# Side-chain substitutions in a minibinder against a PqqA binding protein

The target is a PqqA binding protein from Hyphomicrobiales, or possibly one domain of it, with the sequence: MSGEAPPLSPAVVPRLPRGVRFSRDEARGRFVLLAPERILEPDEIAVEILRRIDGEATLGEIVDQLARDFAAPREEVAADVEEFLRGLNEKGMIEL

The starting design is a minibinder of 85 residues: SVDVSNIKFDPSEDPLRVLNKLVEELIKAGELSEEELDRAINEFLERVVDERAKERGIKEYPNLMFYMFKSIVRKLYEKRLKELQ

Co-folded model of the target and the binder:
Amino acid sequence: MSGEAPPLSPAVVPRLPRGVRFSRDEARGRFVLLAPERILEPDEIAVEILRRIDGEATLGEIVDQLARDFAAPREEVAADVEEFLRGLNEKGMIEL
Amino acid sequence: SVDVSNIKFDPSEDPLRVLNKLVEELIKAGELSEEELDRAINEFLERVVDERAKERGIKEYPNLMFYMFKSIVRKLYEKRLKELQ
């Protein structure tokens, strides 16, 4: 058990593992994260991060996009994105 | 100047409706300096994010939530100003 994880490389390319899907529920105008044994409803922030995970963009690029699109300090965006990705990775819902 | 402390909202309601309440108050205030505008927006959104976190049993929302809402407010405000011209 690690009490402290190393920083994620900005070159990492996040991707959804097989069996995990990010999908829009058109009837409700909401997004869901579908996994083999559960359905998660991401909050507004999670949606914006997940929308930019396409299996090609690096962590650094995702952070850049979010910081630009929301006029947010890059360092704060990076911290939030990294914490989000670690949480999903611990649940087996993202590959880093 | 503008006082946003009295704007009431339900932390469970659609965020867009809450943000529009702020925009309407900013428009009613008339001409605001950039400093006055930024201060009013920050003060209100800090309360919004805090109340939404409390409603959902979360200790703290990510900082990005605040900036996302701020970006939306600024766009709505600019759109509303153009409509008045």
């Amino acid at each position: 058990m690690s009490g402290e994880a190393p920083p994620l490389s900005p070159a990492v390319v996040p991707r959804l593992p097989r069996g995990v899907r990010f999908s829009r529920d058109e009837a409700r105008g909401r997004f869901v994260l579908l996994a083999p044994e559960r359905i998660l409803e991401p909050d507004e922030i999670a949606v914006e991060i997940l929308r930019r995970i396409d299996g090609e963009a690096t962590l650094g690029e995702i952070v850049d996009q979010l910081a630009r699109d929301f006029a947010a300090p890059r360092e704060e965006v990076a911290a939030d994105v990294e914490e989000f990705l670690r949480g999903l990775n611990e649940k087996g819902m993202i590959e880093l | 100047s503008v006082d946003v402390s009295n704007i009431k909202f339900d932390p469970s309601e659609d965020p867009l409706r809450v943000l529009n309440k702020l925009v309407e108050e900013l428009i009613k205030a008339g001409e605001l300096s950039e400093e006055e505008l930024d201060r009013a927006i920050n003060e209100f959104l800090e309360r919004v994010v805090d109340e939404r976190a409390k409603e959902r049993g979360i200790k703290e929302y990510p900082n990005l939530m605040f900036y996302m809402f701020k970006s939306i407010v600024r766009k709505l405000y600019e759109k509303r100003l153009k409509e008045l011209q």

The site is largely helical and mixes acidic with hydrophobic surface. The target's D43, E44, E48, E76, D80 and E83 supply negative charge, while I45, I49, F70, A72, P73 and F84 offer nonpolar contact. The starting binder meets it mainly through helix 3. Binder P62, L64 and M65 lie against target I45, Y67 against A72 and P73, and M68 and S71 against F70. The backbone at binder N63 and L64 hydrogen-bonds to target D80, and R52, in the binder's helix 2, forms a salt bridge with target E44.

All structures and effects described here come from computational prediction, and none is measured. Each variant is made from, and compared with, the running best, which is initially the starting design.

## L64->N

The L64->N variant is a far poorer predicted binder than the starting design. In helix 3, the leucine rests on target I45 while its backbone bonds to D80. With asparagine, the binder can no longer be placed reliably on the target. Asparagine is similar in size but polar, so the likely cost is burying an amide where a hydrocarbon side chain meets a hydrophobic surface. L64 is retained.

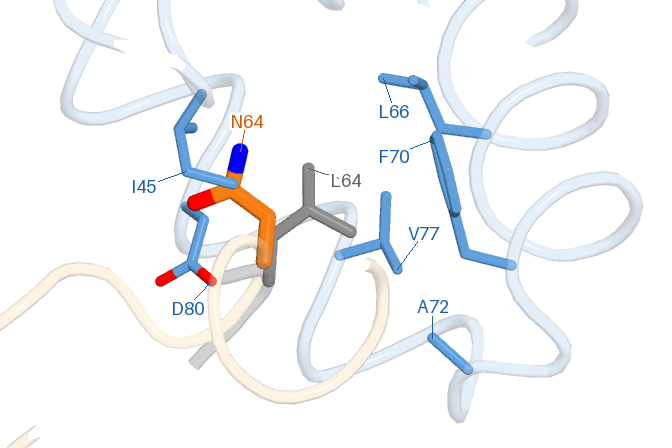
L64->N laid onto the earlier design's pose near target I45, F70 and D80, with the old side chain in gray, the new one in orange and target residues in blue. Only one of the repeated predictions is pictured each time, with dashes for its possible hydrogen bonds; the text follows the consensus of the predictions, so the two can differ.

## P62->H

With P62->H, predicted binding is improved. The proline at the start of helix 3 lies against target I45 and D80, whereas the histidine only grazes D80. The gain appears next door, where binder Y61 now hydrogen-bonds to target D43 and settles against D43 and I45. Proline restricts the backbone, and removing it may free the tyrosine to reach the target. This variant becomes the running best.

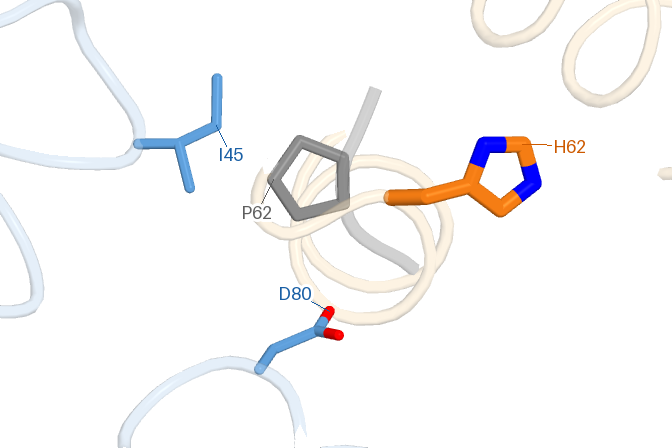
P62->H with target I45 and D80.

## N63->K

Predicted affinity falls with N63->K. In the running best, this helix 3 asparagine contacts target E76 and D80 and hydrogen-bonds to D80 through both backbone and side chain. Lysine keeps the E76 contact and the backbone bond but loses the other interactions with D80. A positive charge might seem suited to these two acids, yet no salt bridge forms, which suggests that the short amide fits the local geometry better. N63 stays.

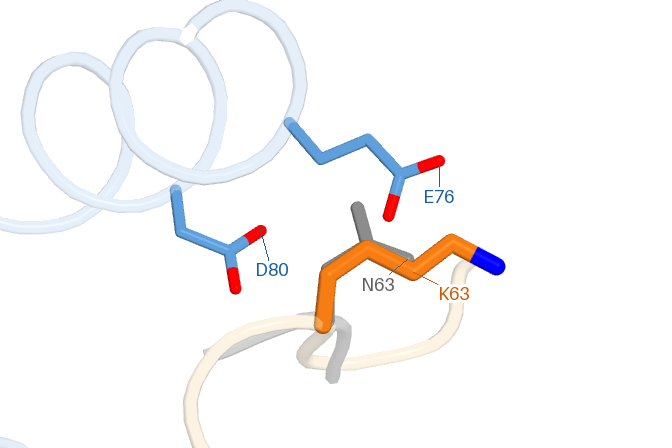
N63->K with target E76 and D80.

## N63->D

Computed binding goes down sharply with N63->D, and the prediction offers no dependable arrangement of the complex. Aspartate has nearly the shape of asparagine, but it cannot donate a side-chain hydrogen bond, and it brings negative charge close to target E76 and D80. Repulsion is a plausible cause. With lysine also disfavored, the neutral amide is kept.

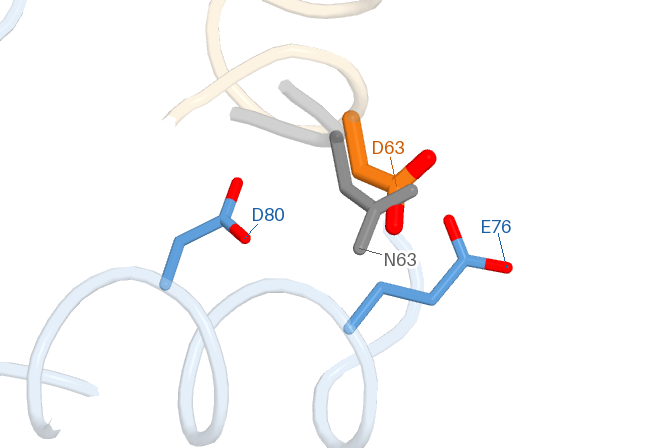
N63->D with target E76 and D80.

## L19->R

The L19->R variant comes out far behind in the prediction. Binder L19, in helix 1, has no consistent contact with the target, and the arginine variant cannot be positioned with confidence. Since the leucine supplies no evident interaction to lose, the contacts do not explain the result. The running best still carries only P62->H.

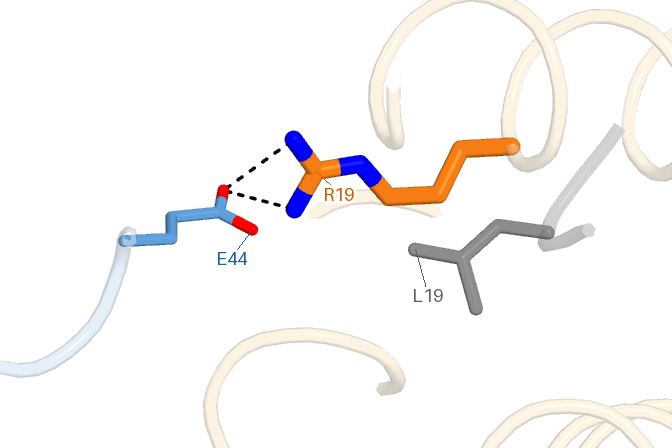
L19->R with target E44.

## P15->S

Predicted binding is essentially unchanged by P15->S. The helix 1 proline just brushes target E44, and the serine forms a hydrogen bond to it. A bond at the edge of an interface may gain little, because both partners could otherwise bond to water. The substitution is not carried forward.

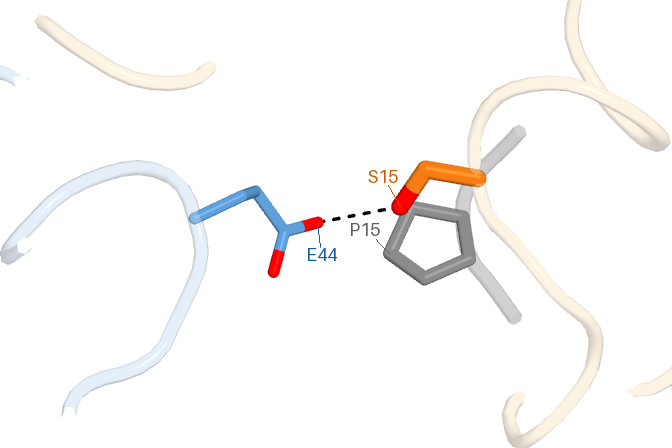
P15->S with target E44.

## L19->R/V73->A

Combining L19->R with V73->A gives a much poorer predicted binder. Neither L19 in helix 1 nor V73 in helix 3 regularly touches the target, and the variant has no well-defined placement. The smaller alanine could loosen the binder's own packing, but L19->R alone already produces a large drop in this background, so no separate effect can be assigned to V73->A. Both are set aside.

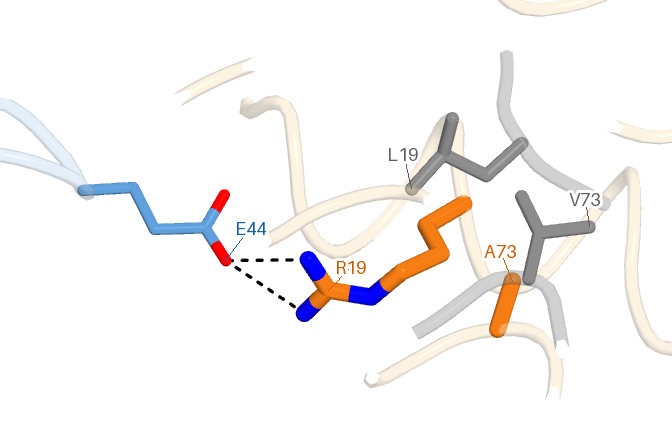
L19->R/V73->A with target E44.

## R52->Y/H62->Y

Predicted affinity rises with R52->Y/H62->Y. In the running best, R52 no longer holds its original salt bridge, and the tyrosine that replaces it hydrogen-bonds to target E44. Y62, like the histidine before it, makes only marginal contact with target D80. Nearby, binder loop residue E60 comes to rest on target F84.

The new hydrogen bond and the added loop contact could both contribute, and this variant cannot divide the credit between the substitutions. Both enter the running best.

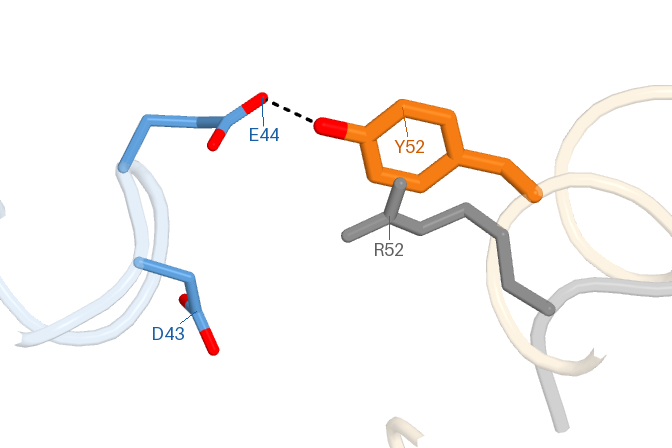
R52->Y with target D43 and E44.

## Y52->M/E60->Q

The Y52->M/E60->Q variant is a poorer predicted binder. Methionine has no hydroxyl to bond with target E44 and makes no lasting target contact. Binder E60 sits close to the like charge of target E83 but also lies on F84; glutamine removes the charge and contacts E83 instead of F84. Any relief of repulsion seems to be outweighed by the lost interactions, although either substitution could be responsible. Y52 and E60 remain.

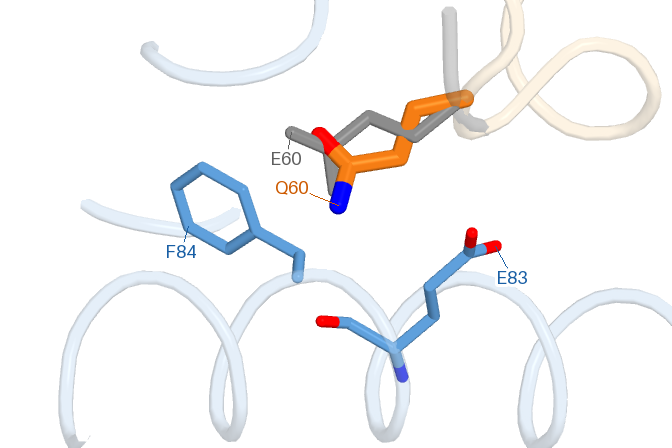
E60->Q with target E83 and F84.

## R17->K

R17->K leaves computed binding about where it was. This helix 1 position makes no sustained target contact with either side chain, and the exchange preserves its positive charge. Binder M68 picks up a contact with target E44, without a discernible benefit. The running best keeps R17.

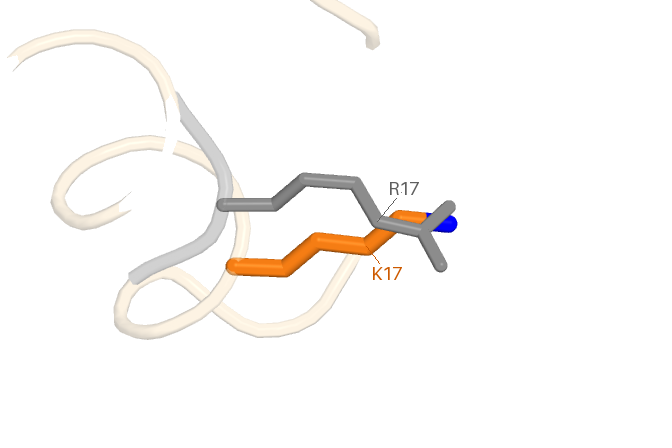
R17->K, with no target residue close enough to be drawn.

## Y52->W

Predicted binding is reduced by Y52->W. The tryptophan lies against target D43 and I45, but the tyrosine's hydrogen bond to E44 is gone. In this background, extra aromatic surface apparently does not make up for a well-placed hydroxyl, a reading that also fits the methionine variant. Y52 is kept.

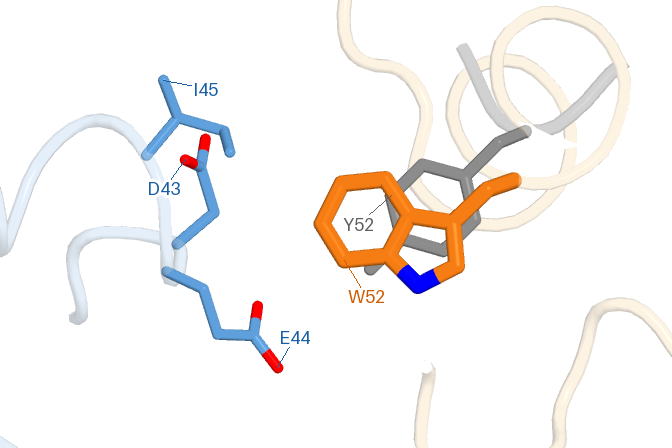
Y52->W with target D43, E44 and I45.

## Y62->R

The Y62->R variant comes out behind in the prediction. Arginine, like tyrosine, only skims target D80 and forms no salt bridge with it, while binder E60 loses its contact with target F84. That contact first appears in the variant that introduces Y62, so the tyrosine may help to position the preceding loop. As with P62->H, this position seems to act through its neighbors. Y62 stays.

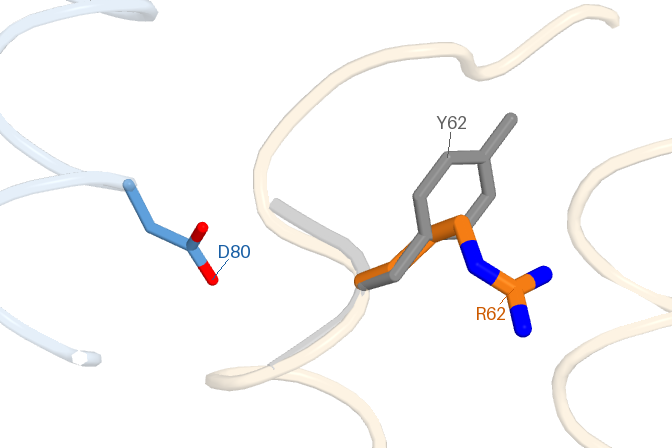
Y62->R with target D80.

## L19->R with Y52 and Y62 present

Made in the current running best, L19->R gives a better predicted binder. Where the leucine has no regular target contact, the arginine reaches from helix 1 to form a salt bridge with target E44, and binder M68 also gains contact with E44. A long, positively charged side chain is a natural partner for this carboxylate.

The same substitution is strongly disfavored in the earlier background, which has R52 and H62. One possibility is that arginines at 19 and 52 repel each other near E44; another is that the two tyrosines stabilize an arrangement that R19 can use. The variants do not distinguish these. L19->R joins the running best.

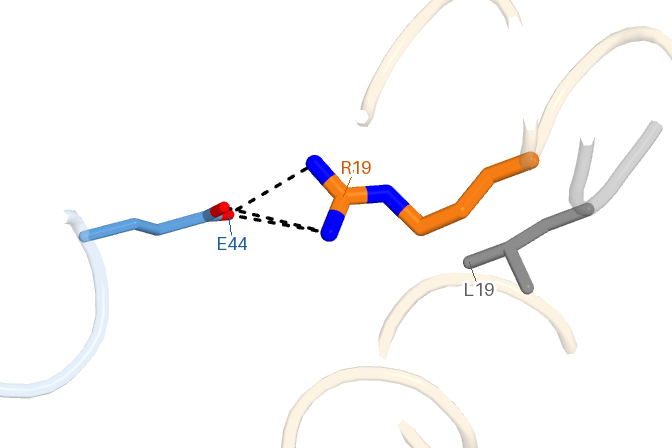
L19->R with target E44.

## N63->K/M65->A

Predicted affinity falls steeply with N63->K/M65->A. Locally, little seems different: K63 retains the contact with target E76 and the backbone bond to D80, and A65 still touches target I45. The surroundings shift, however. Binder Y62 gains contact with target D80 and E83, and L64 with F70, while I58 leaves target D43, E60 leaves F84, and Y61 loses its hydrogen bond to D43. The new contacts appear not to compensate for the loosened loop. Neither substitution is adopted.

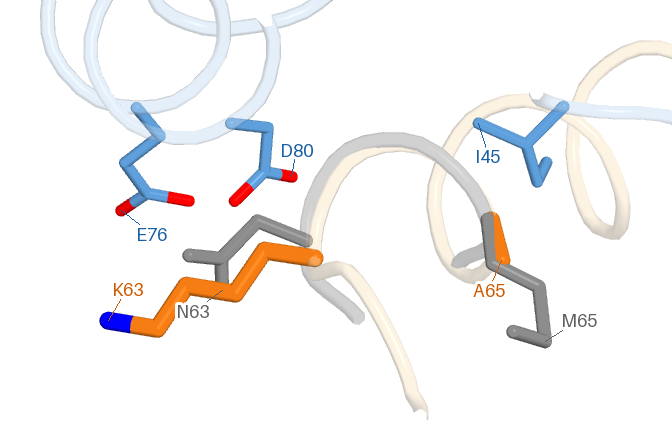
N63->K/M65->A with target I45, E76 and D80.

## N63->K with R19, Y52 and Y62 present

On its own, N63->K sends computed binding far down, and the binder has no reliable position on the target. Lysine is therefore sufficient for a large predicted loss without M65->A. Here N63 contacts target E76 and bonds to D80 only through its backbone, so a lost side-chain hydrogen bond cannot be the whole explanation. A compact, neutral residue may simply fit best at the start of helix 3. N63 is again retained.

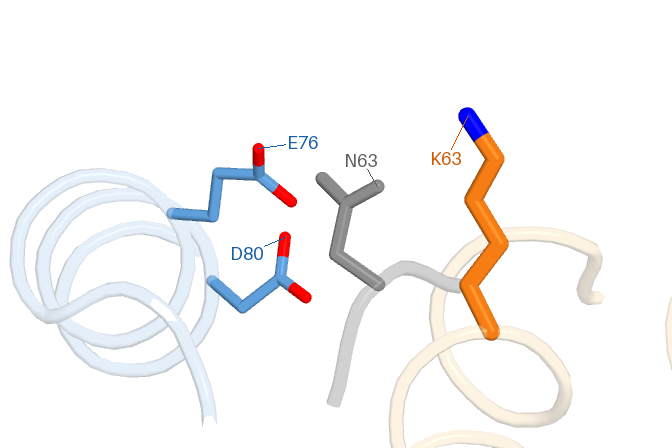
N63->K laid onto the earlier design's pose, with target E76 and D80.

## M65->A

M65->A alone yields a poorer predicted binder, though the drop is smaller than for the pair. Alanine still touches target I45, but binder I58 loses contact with D43, and E60 moves away from target E83. The longer methionine probably covers I45 more fully and helps to support the adjacent loop. M65 stays.

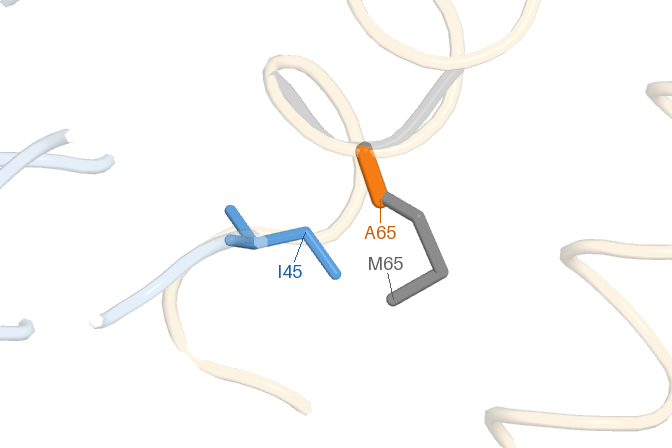
M65->A with target I45.

## I58->S

Predicted binding is greatly reduced by I58->S. The isoleucine, in the loop between helices 2 and 3, rests against target D43, and the serine variant yields no trustworthy model of the complex. Although serine could in principle bond to an aspartate, the branched hydrocarbon may be needed to shape the loop. I58 is retained.

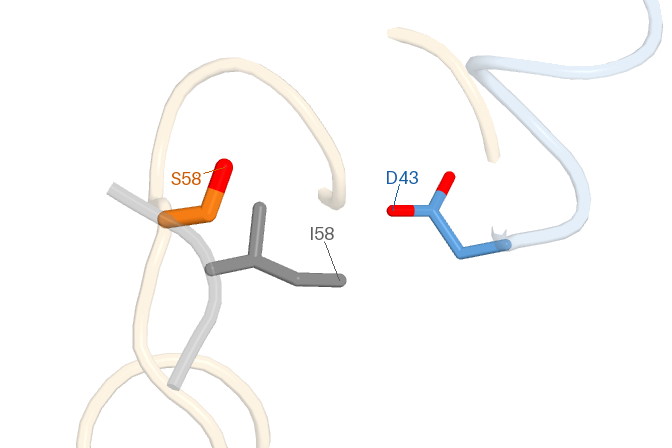
I58->S laid onto the earlier design's pose, with target D43.

## The resulting design and the preferences of the site

The best design overall carries L19->R/R52->Y/P62->Y, with position 62 reached by way of histidine. It is a far better predicted binder than the starting design, and its interface is modelled with confidence.

Its sequence is: SVDVSNIKFDPSEDPLRVRNKLVEELIKAGELSEEELDRAINEFLERVVDEYAKERGIKEYYNLMFYMFKSIVRKLYEKRLKELQ

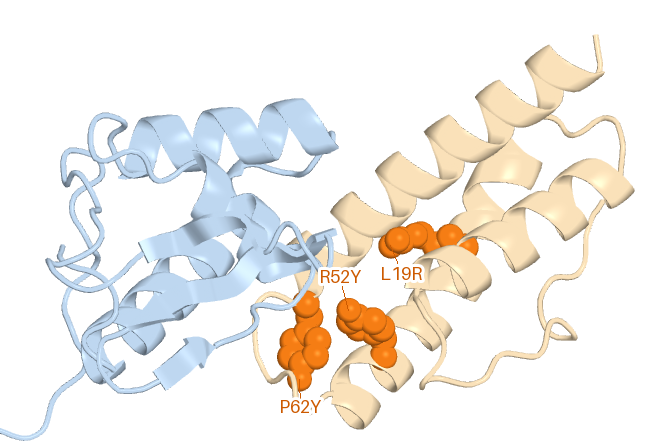
The final complex, with the target in pale blue, the binder in pale orange and side chains that differ from the start as orange spheres.

The predictions favor a hydrophobic face on helix 3 centered on target I45, which binder L64, M65, M68 and F69 all contact. L64 also reaches target I49, M68 and S71 meet F70, and Y67 covers A72 and P73. Only L64 and M65 are varied among these, and both results support sizeable nonpolar side chains. The backbone at 63 and 64 bonds to target D80, with neutral asparagine preferred at 63.

In the preceding loop, the predictions favor bulky I58 against target D43, and Y61 bonded to D43 while lying on I45, D80 and F84. E60 rests on F84 despite the nearby E83, and tyrosine at 62 seems to support this arrangement. Target E44 is best served by arginine at 19, a gain seen only with Y52 and Y62 present. Tyrosine is preferred to tryptophan at 52, although it has no steady target contact in the final model.

The changes to avoid are polar asparagine at 64, small residues at 58 or 65, either charge at 63, and arginine at 62. Acidic as this site is, added positive charge is predicted to help only where the side chain can form a salt bridge and the surrounding residues accommodate it.